# Reading the interface of a minibinder against an ABM domain protein

The starting design is a helical minibinder of 78 residues, modelled against the helices and a neighbouring strand of an ABM domain-containing protein from the Chryseobacterium group.

Target sequence: MNIYLSAVFHIKENSMMDAIELLKKLVIETRREKGCIQYDLYEDNRNKGVFFIHENWESNEDLHNHQVSDHMMKFREAIVSLTENPTLVYAGNKLF

Starting design: NKMKELKELMEFVFKLTEKIKEILGPKYDESAAEQLLELVVYLRKKGKSPEEIKKIIEDIVKEPELVIEKVKERLKEQ

Computed backbone of the complex, before any changes:
Amino acid sequence: MNIYLSAVFHIKENSMMDAIELLKKLVIETRREKGCIQYDLYEDNRNKGVFFIHENWESNEDLHNHQVSDHMMKFREAIVSLTENPTLVYAGNKLF
Amino acid sequence: NKMKELKELMEFVFKLTEKIKEILGPKYDESAAEQLLELVVYLRKKGKSPEEIKKIIEDIVKEPELVIEKVKERLKEQ
């Protein structure tokens, strides 16, 4: 059963360039992972520093392997100092 | 080191969420593990010790159906 997540990052205005570099690297590495169907990075049109990722994973096991991966751990440590507010994560069912 | 400590906390979170998933079955929110991990990272940034963090996570998971709500409450406490 596919897993659908959205993650919303709130980046400090003075850290946006550093954060974008980290987020781009995260996307590139994550797209290579087994079971990663979608992993796309977006910038909010109105709120500076707000970025979101839409994720689709083939299985819970694939998502779990992503969550414990070395590159994801490094990203978590690196991004936290750049955030203005904690990252928000949403999980949902595909309705259409 | 810092990475080993984070890895141990992540394993602790996953052990607890596996138990929550067994309890809740279809009611389990698939984002719970990631949201708890975001809380772990945040609490470490705020200087909490691993022991303090584990106690906070354990307290949250005592009410499996409220995990997401309680995580969001903790993230607003600063």
């Amino acid at each position: 059963m596919n897993i659908y997540l959205s993650a919303v990052f709130h980046i400090k205005e003075n850290s946006m360039m550093d954060a974008i570099e980290l987020l781009k690297k995260l996307v590139i590495e994550t797209r290579r992972e087994k079971g990663c169907i979608q992993y796309d990075l977006y910038e909010d049109n109105r709120n500076k520093g707000v970025f979101f990722i839409h994720e689709n994973w083939e299985s819970n096991e694939d998502l779990h392997n992503h969550q414990v991966s070395d590159h994801m751990m490094k990203f978590r440590e690196a991004i936290v100092s750049l955030t203005e507010n904690p990252t928000l994560v949403y999980a949902g069912n595909k309705l259409f | 080191n810092k990475m080993k400590e984070l890895k141990e906390l992540m394993e602790f979170v996953f052990k607890l969420t596996e138990k929550i998933k067994e309890i809740l079955g279809p009611k389990y929110d698939e984002s719970a593990a990631e949201q708890l991990l975001e809380l772990v990272v945040y609490l470490r940034k705020k200087g909490k010790s691993p022991e303090e963090i584990k106690k906070i996570i354990e307290d949250i998971v005592k009410e499996p159906e409220l995990v997401i709500e309680k995580v969001k409450e903790r993230l607003k406490e600063q």

All structures and binding effects here are computed predictions, not experimental findings.

Helix 1 of the binder lays M3, L6, K7 and M10 against target M73, while its F14 meets target H64, Q67 and V68. Helix 2 surrounds target R76 with E34, L37, E38 and V41, and its Q35 hydrogen-bonds to the backbone of target V89. Each design is made from, and compared with, the best so far, called the reference. Mutations always refer to the binder.

## The rim of the interface

L75M leaves predicted binding unchanged. On helix 4, methionine rests against target P86 just as leucine does, so this loop contact seems to accept either nonpolar side chain.

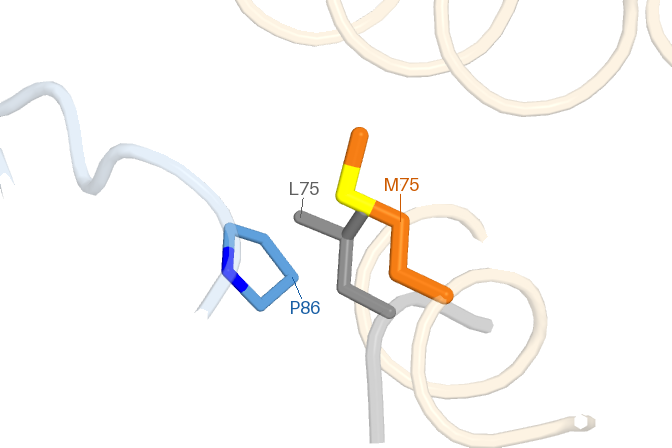
L75M beside target P86, with the old side chain in gray, the new one in orange and target residues in blue. These views use one predicted model apiece and draw its polar contacts as dashes; the discussion ignores those that don't recur across predictions.

F14Y is predicted to be neutral. Tyrosine keeps the contact with target H64 but gives up Q67 and V68, while binder M3 picks up target K74. The broader reach of phenylalanine appears dispensable.

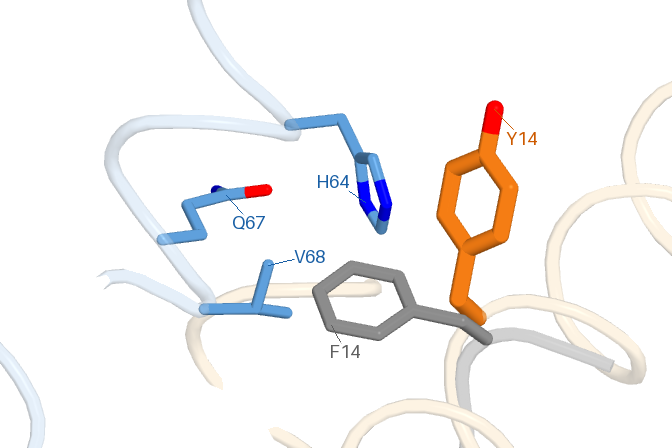
F14Y with target H64, Q67 and V68.

With E30Y, predicted affinity holds steady. This loop residue still touches target I3 and now reaches N60 too, but trading a charge for a ring brings no evident advantage.

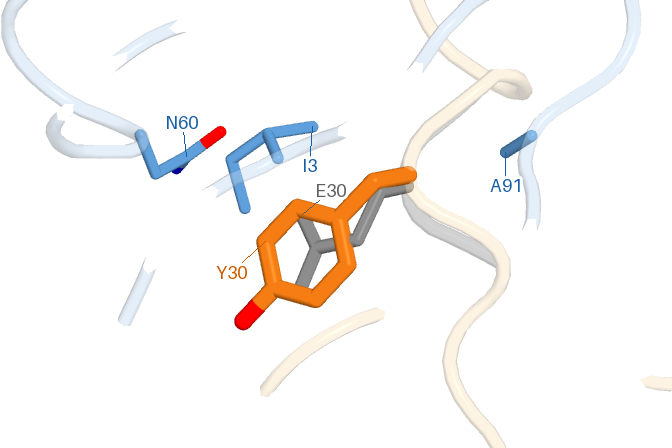
E30Y near target I3, N60 and A91.

Y42F makes little difference to predicted binding. The tyrosine on helix 2 has no consistent partner, whereas phenylalanine leans on target P86. An added contact need not mean a better design, and the starting sequence remains the reference.

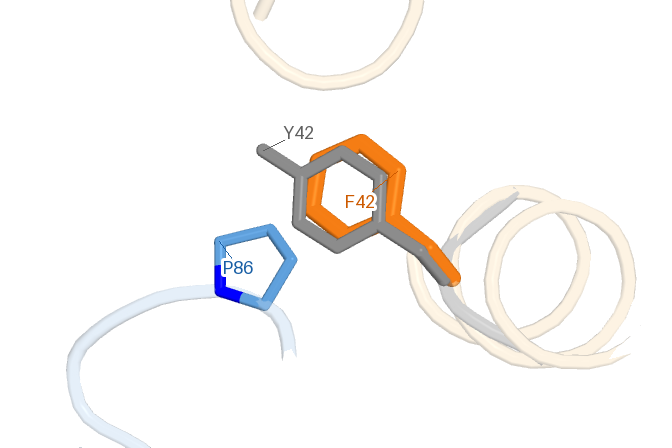
Y42F next to target P86.

## Helices 1 and 2 across the target face

M10E+S31F+Q35F is predicted to weaken binding. The binder can no longer be placed reliably, so its new contacts are unknown. Plausible costs are a charge where M10 lay against target V68 and M73, bulk beside target V89, and loss of the amide that bonds to the strand. Their effects cannot be separated.

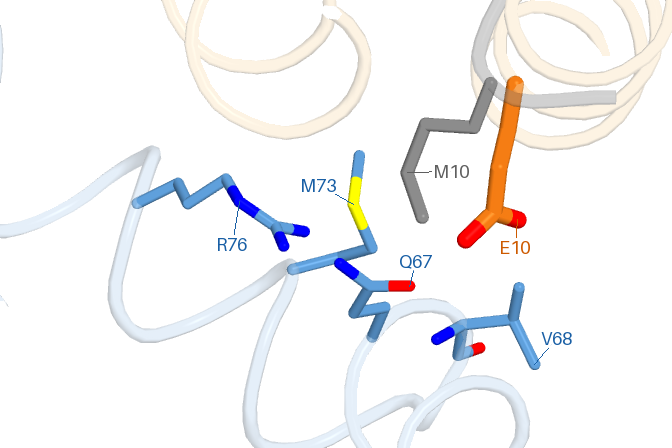
M10E among target Q67, V68, M73 and R76.

Predicted affinity falls with S31L+E34M+V41Y, and the placement is again uncertain. Methionine cannot reproduce the salt bridge from binder E34 to target R76. The larger residues at 31 and 41 may also crowd target V89 and V80, but no single mutation can be blamed.

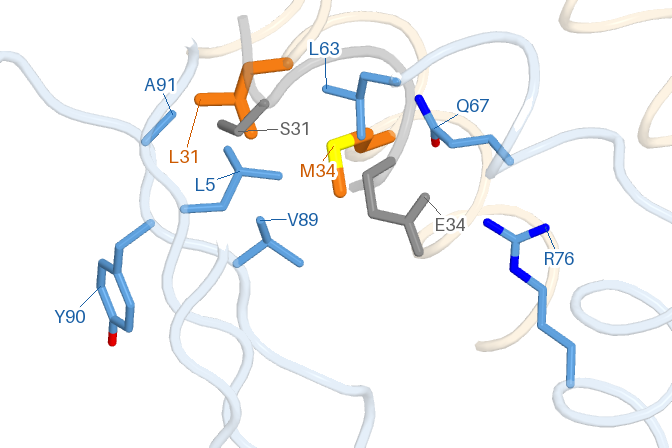
E34M and S31L with target residues including Q67, R76, V89 and A91.

F14L is predicted to strengthen binding. Leucine keeps target H64 and Q67 and lets go of V68. A smaller aliphatic group may fit this helix surface better than either aromatic ring, although the contacts alone do not explain the gain. The reference now carries F14L.

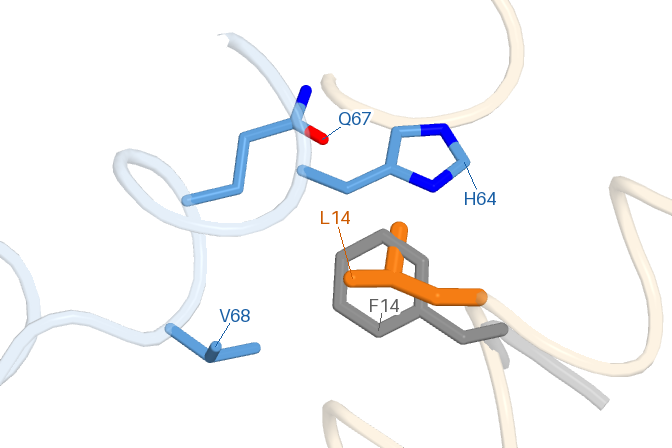
F14L against target H64, Q67 and V68.

Predicted binding is unchanged by R44K. Arginine forms a salt bridge with target E77, which the shorter lysine only grazes. That bridge apparently contributes little, and R44 stays.

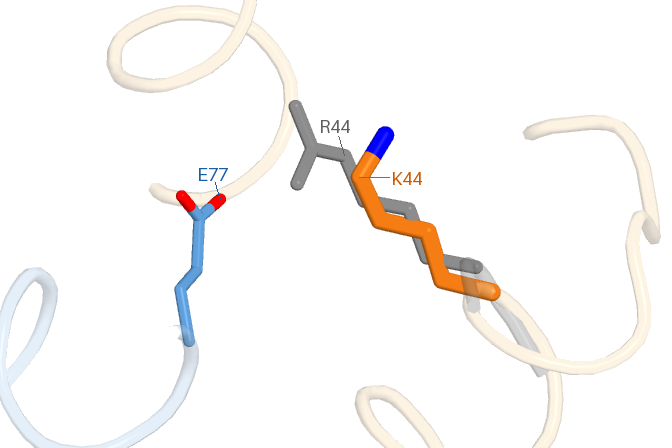
R44K beside target E77.

M3G+E11P+V41I is predicted to be deleterious. Glycine loses methionine's hold on target M73 and K74, while proline, like the glutamate before it, merely brushes target V68. Isoleucine keeps target R76 and V80. Elsewhere, binder E38 gains target T87 and binder R44 loses its salt bridge. Glycine and proline may destabilize helix 1, though neither is tested alone.

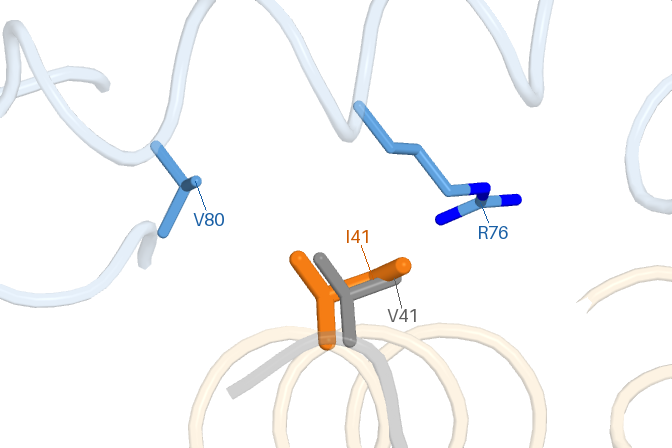
V41I with target R76 and V80.

V41E reduces predicted binding. Glutamate still lies against target R76 and V80, but binder L6 and R44 both lose target E77. A likely reason is that the new charge repels E77 and suits the nonpolar V80 poorly.

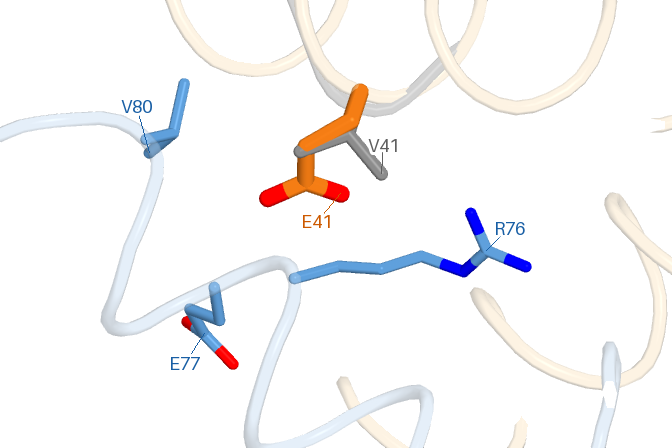
V41E among target R76, E77 and V80.

Predicted affinity rises with L37M. Both side chains touch target Q67 and R76, but flexible, unbranched methionine may settle better between them. Binder E38 also gains target T87, while binder L14 loses target Q67. L37M joins F14L in the reference.

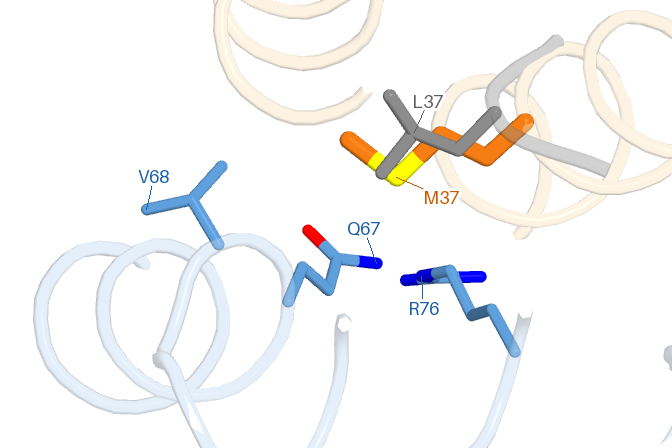
L37M near target Q67, V68 and R76.

## The target strand and the helices around M73

Q35N is predicted to have a neutral effect. The shorter asparagine preserves both the packing on target V89 and the hydrogen bond to its backbone, so either amide seems to serve. The reference keeps Q35.

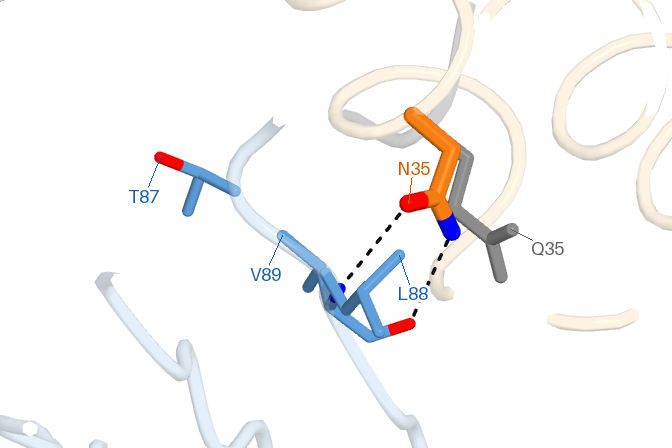
Q35N along target T87, L88 and V89.

M10F is predicted to weaken binding greatly. The ring touches target M73 and R76, as methionine does, but binder K7 loses a salt bridge with target D70 and binder K45 leaves target V80. In this sequence, accommodating the rigid ring may disturb the seating of both helices.

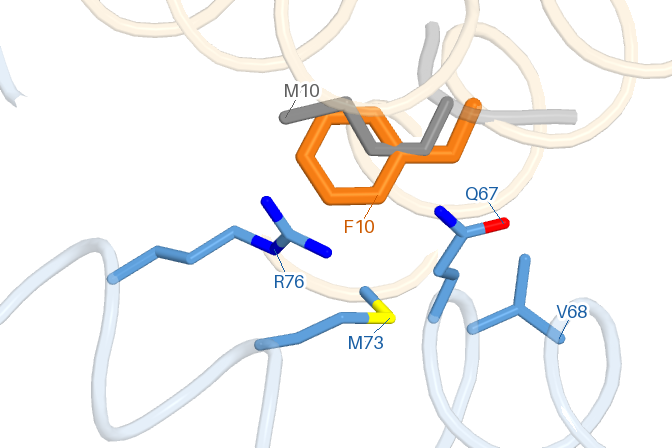
M10F with target Q67, V68, M73 and R76.

E30L leaves predicted affinity about where it is. The side chain moves from target I3 to the nonpolar L5 and V89. Among other shifts, binder S31 exchanges packing on the strand for a hydrogen bond to the backbone of target V89, and binder E34 gains target T87 but loses its bond to Q67. These changes may cancel, and the mutation is not kept.

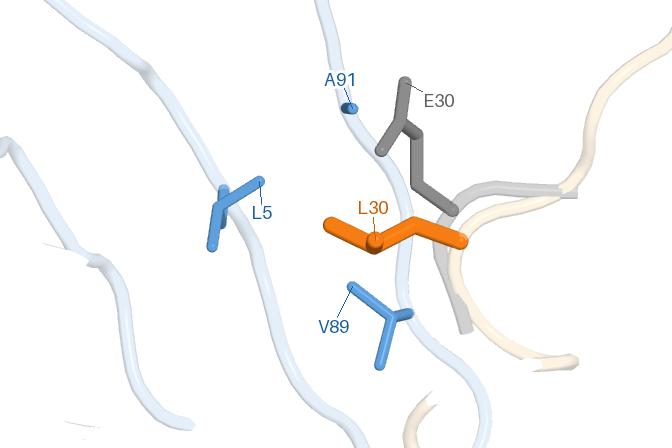
E30L near target L5, V89 and A91, with the old binder laid onto the new pose.

With L14F+E18P+L75V, predicted binding is sharply reduced. Positions 14 and 75 keep target H64 and P86 respectively, while proline loses the faint contact of E18 with target H64. Binder D29 and Q35 gain contacts along the strand region, to no net benefit. Reversing the favorable F14L and putting proline into helix 1 are both plausible costs, in unknown proportions.

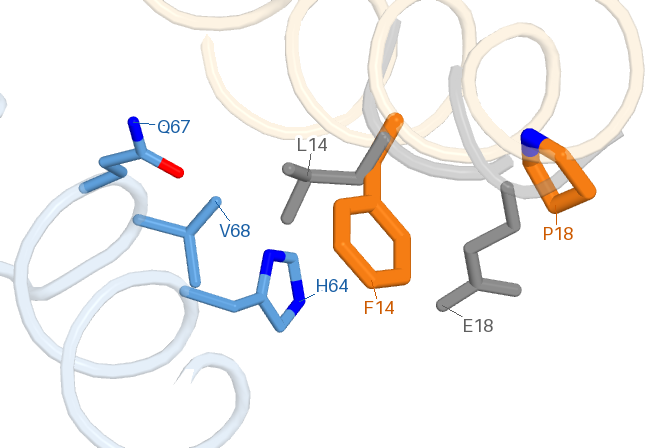
L14F and E18P with target H64, Q67 and V68.

M10F+Y42K+R74E is predicted to strengthen binding greatly. F10 retains target M73 and R76, K42 reaches target V80 where tyrosine had no lasting partner, and binder position 74 stays out of steady contact. Binder E11 now hydrogen-bonds to target H64 and rests against H64 and V68. Meanwhile, binder K7, E30 and S31 lose contacts with target D70, I3 and V89 respectively.

M10F alone is strongly deleterious in the predictions on this same reference, so the reversal depends on Y42K, R74E or both. They may let the binder sit in a way that accommodates the ring, but whether F10 itself helps is unresolved. All three mutations enter the reference.

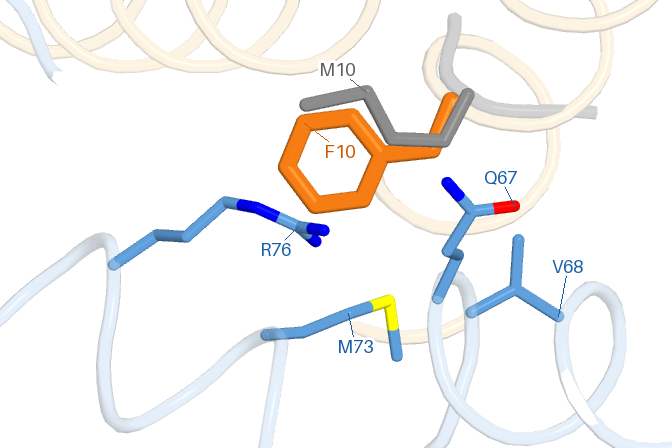
M10F in the combined design, beside target Q67, V68, M73 and R76.

## Helix 2 beside target V80 and T87

Predicted affinity falls steeply with V41R. Valine sits against target R76, E77 and V80, whereas arginine keeps only E77, forming a salt bridge. Binder L6 and K45 lose their contacts with target E77, and binder E34 no longer lies against target R76. As with glutamate, a long charged side chain seems a poor substitute for compact nonpolar packing.

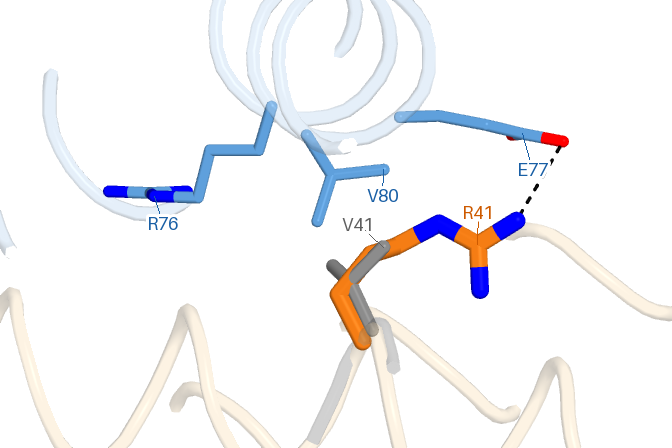
V41R among target R76, E77 and V80.

E38S leaves predicted binding essentially unchanged. Glutamate hydrogen-bonds to the side chain and backbone of target T87, while serine only skims target V80. Binder E34 shifts its packing from target R76 and T87 to V89, and binder E11 loses packing on target H64. The E38 hydrogen bonds appear dispensable, though the reference is retained.

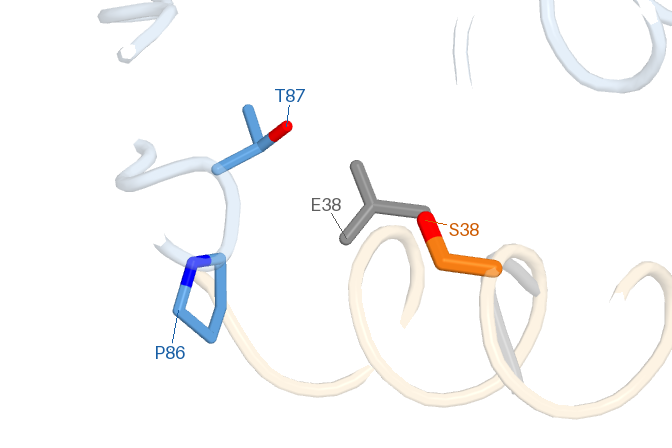
E38S near target P86 and T87.

## The whole interface

The best design carries M10F+F14L+L37M+Y42K+R74E. Its predicted binding is far better than that of the starting design, and its interface is modelled with confidence.

Final design: NKMKELKELFEFVLKLTEKIKEILGPKYDESAAEQLMELVVKLRKKGKSPEEIKKIIEDIVKEPELVIEKVKEELKEQ

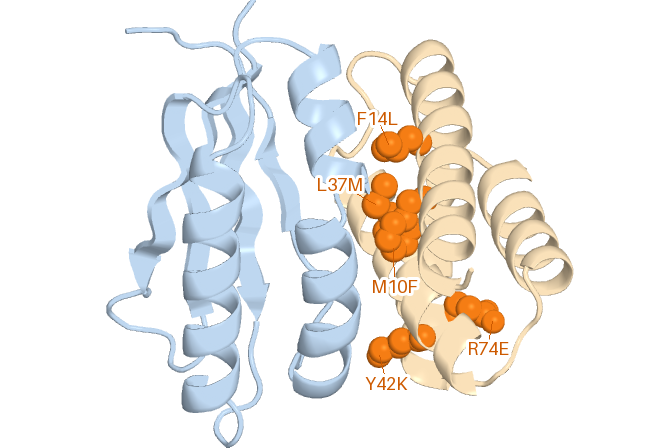
The final complex, with the target in pale blue, the binder in pale orange and side chains that differ from the start as orange spheres.

The predictions favor a binder that covers target M73 with positions 3, 6, 7 and 10 and meets target R76 with E34 and nonpolar neighbours. They prefer leucine to an aromatic ring at 14, beside target H64, along with flexible methionine at 37 and compact valine at 41. Position 10 suits a nonpolar residue, but phenylalanine is favored only in the company of K42 and E74. An amide at 35 supplies a hydrogen bond to the target backbone, while positions 30, 38, 44 and 75 tolerate the single substitutions tried.

The predictions argue most clearly against either charge at 41 and against M10F by itself. Less certainly, since these appear only in combinations, they disfavor proline or glycine in helix 1, a charge at 10, bulky residues at 31 and 35, and removal of the acid at 34.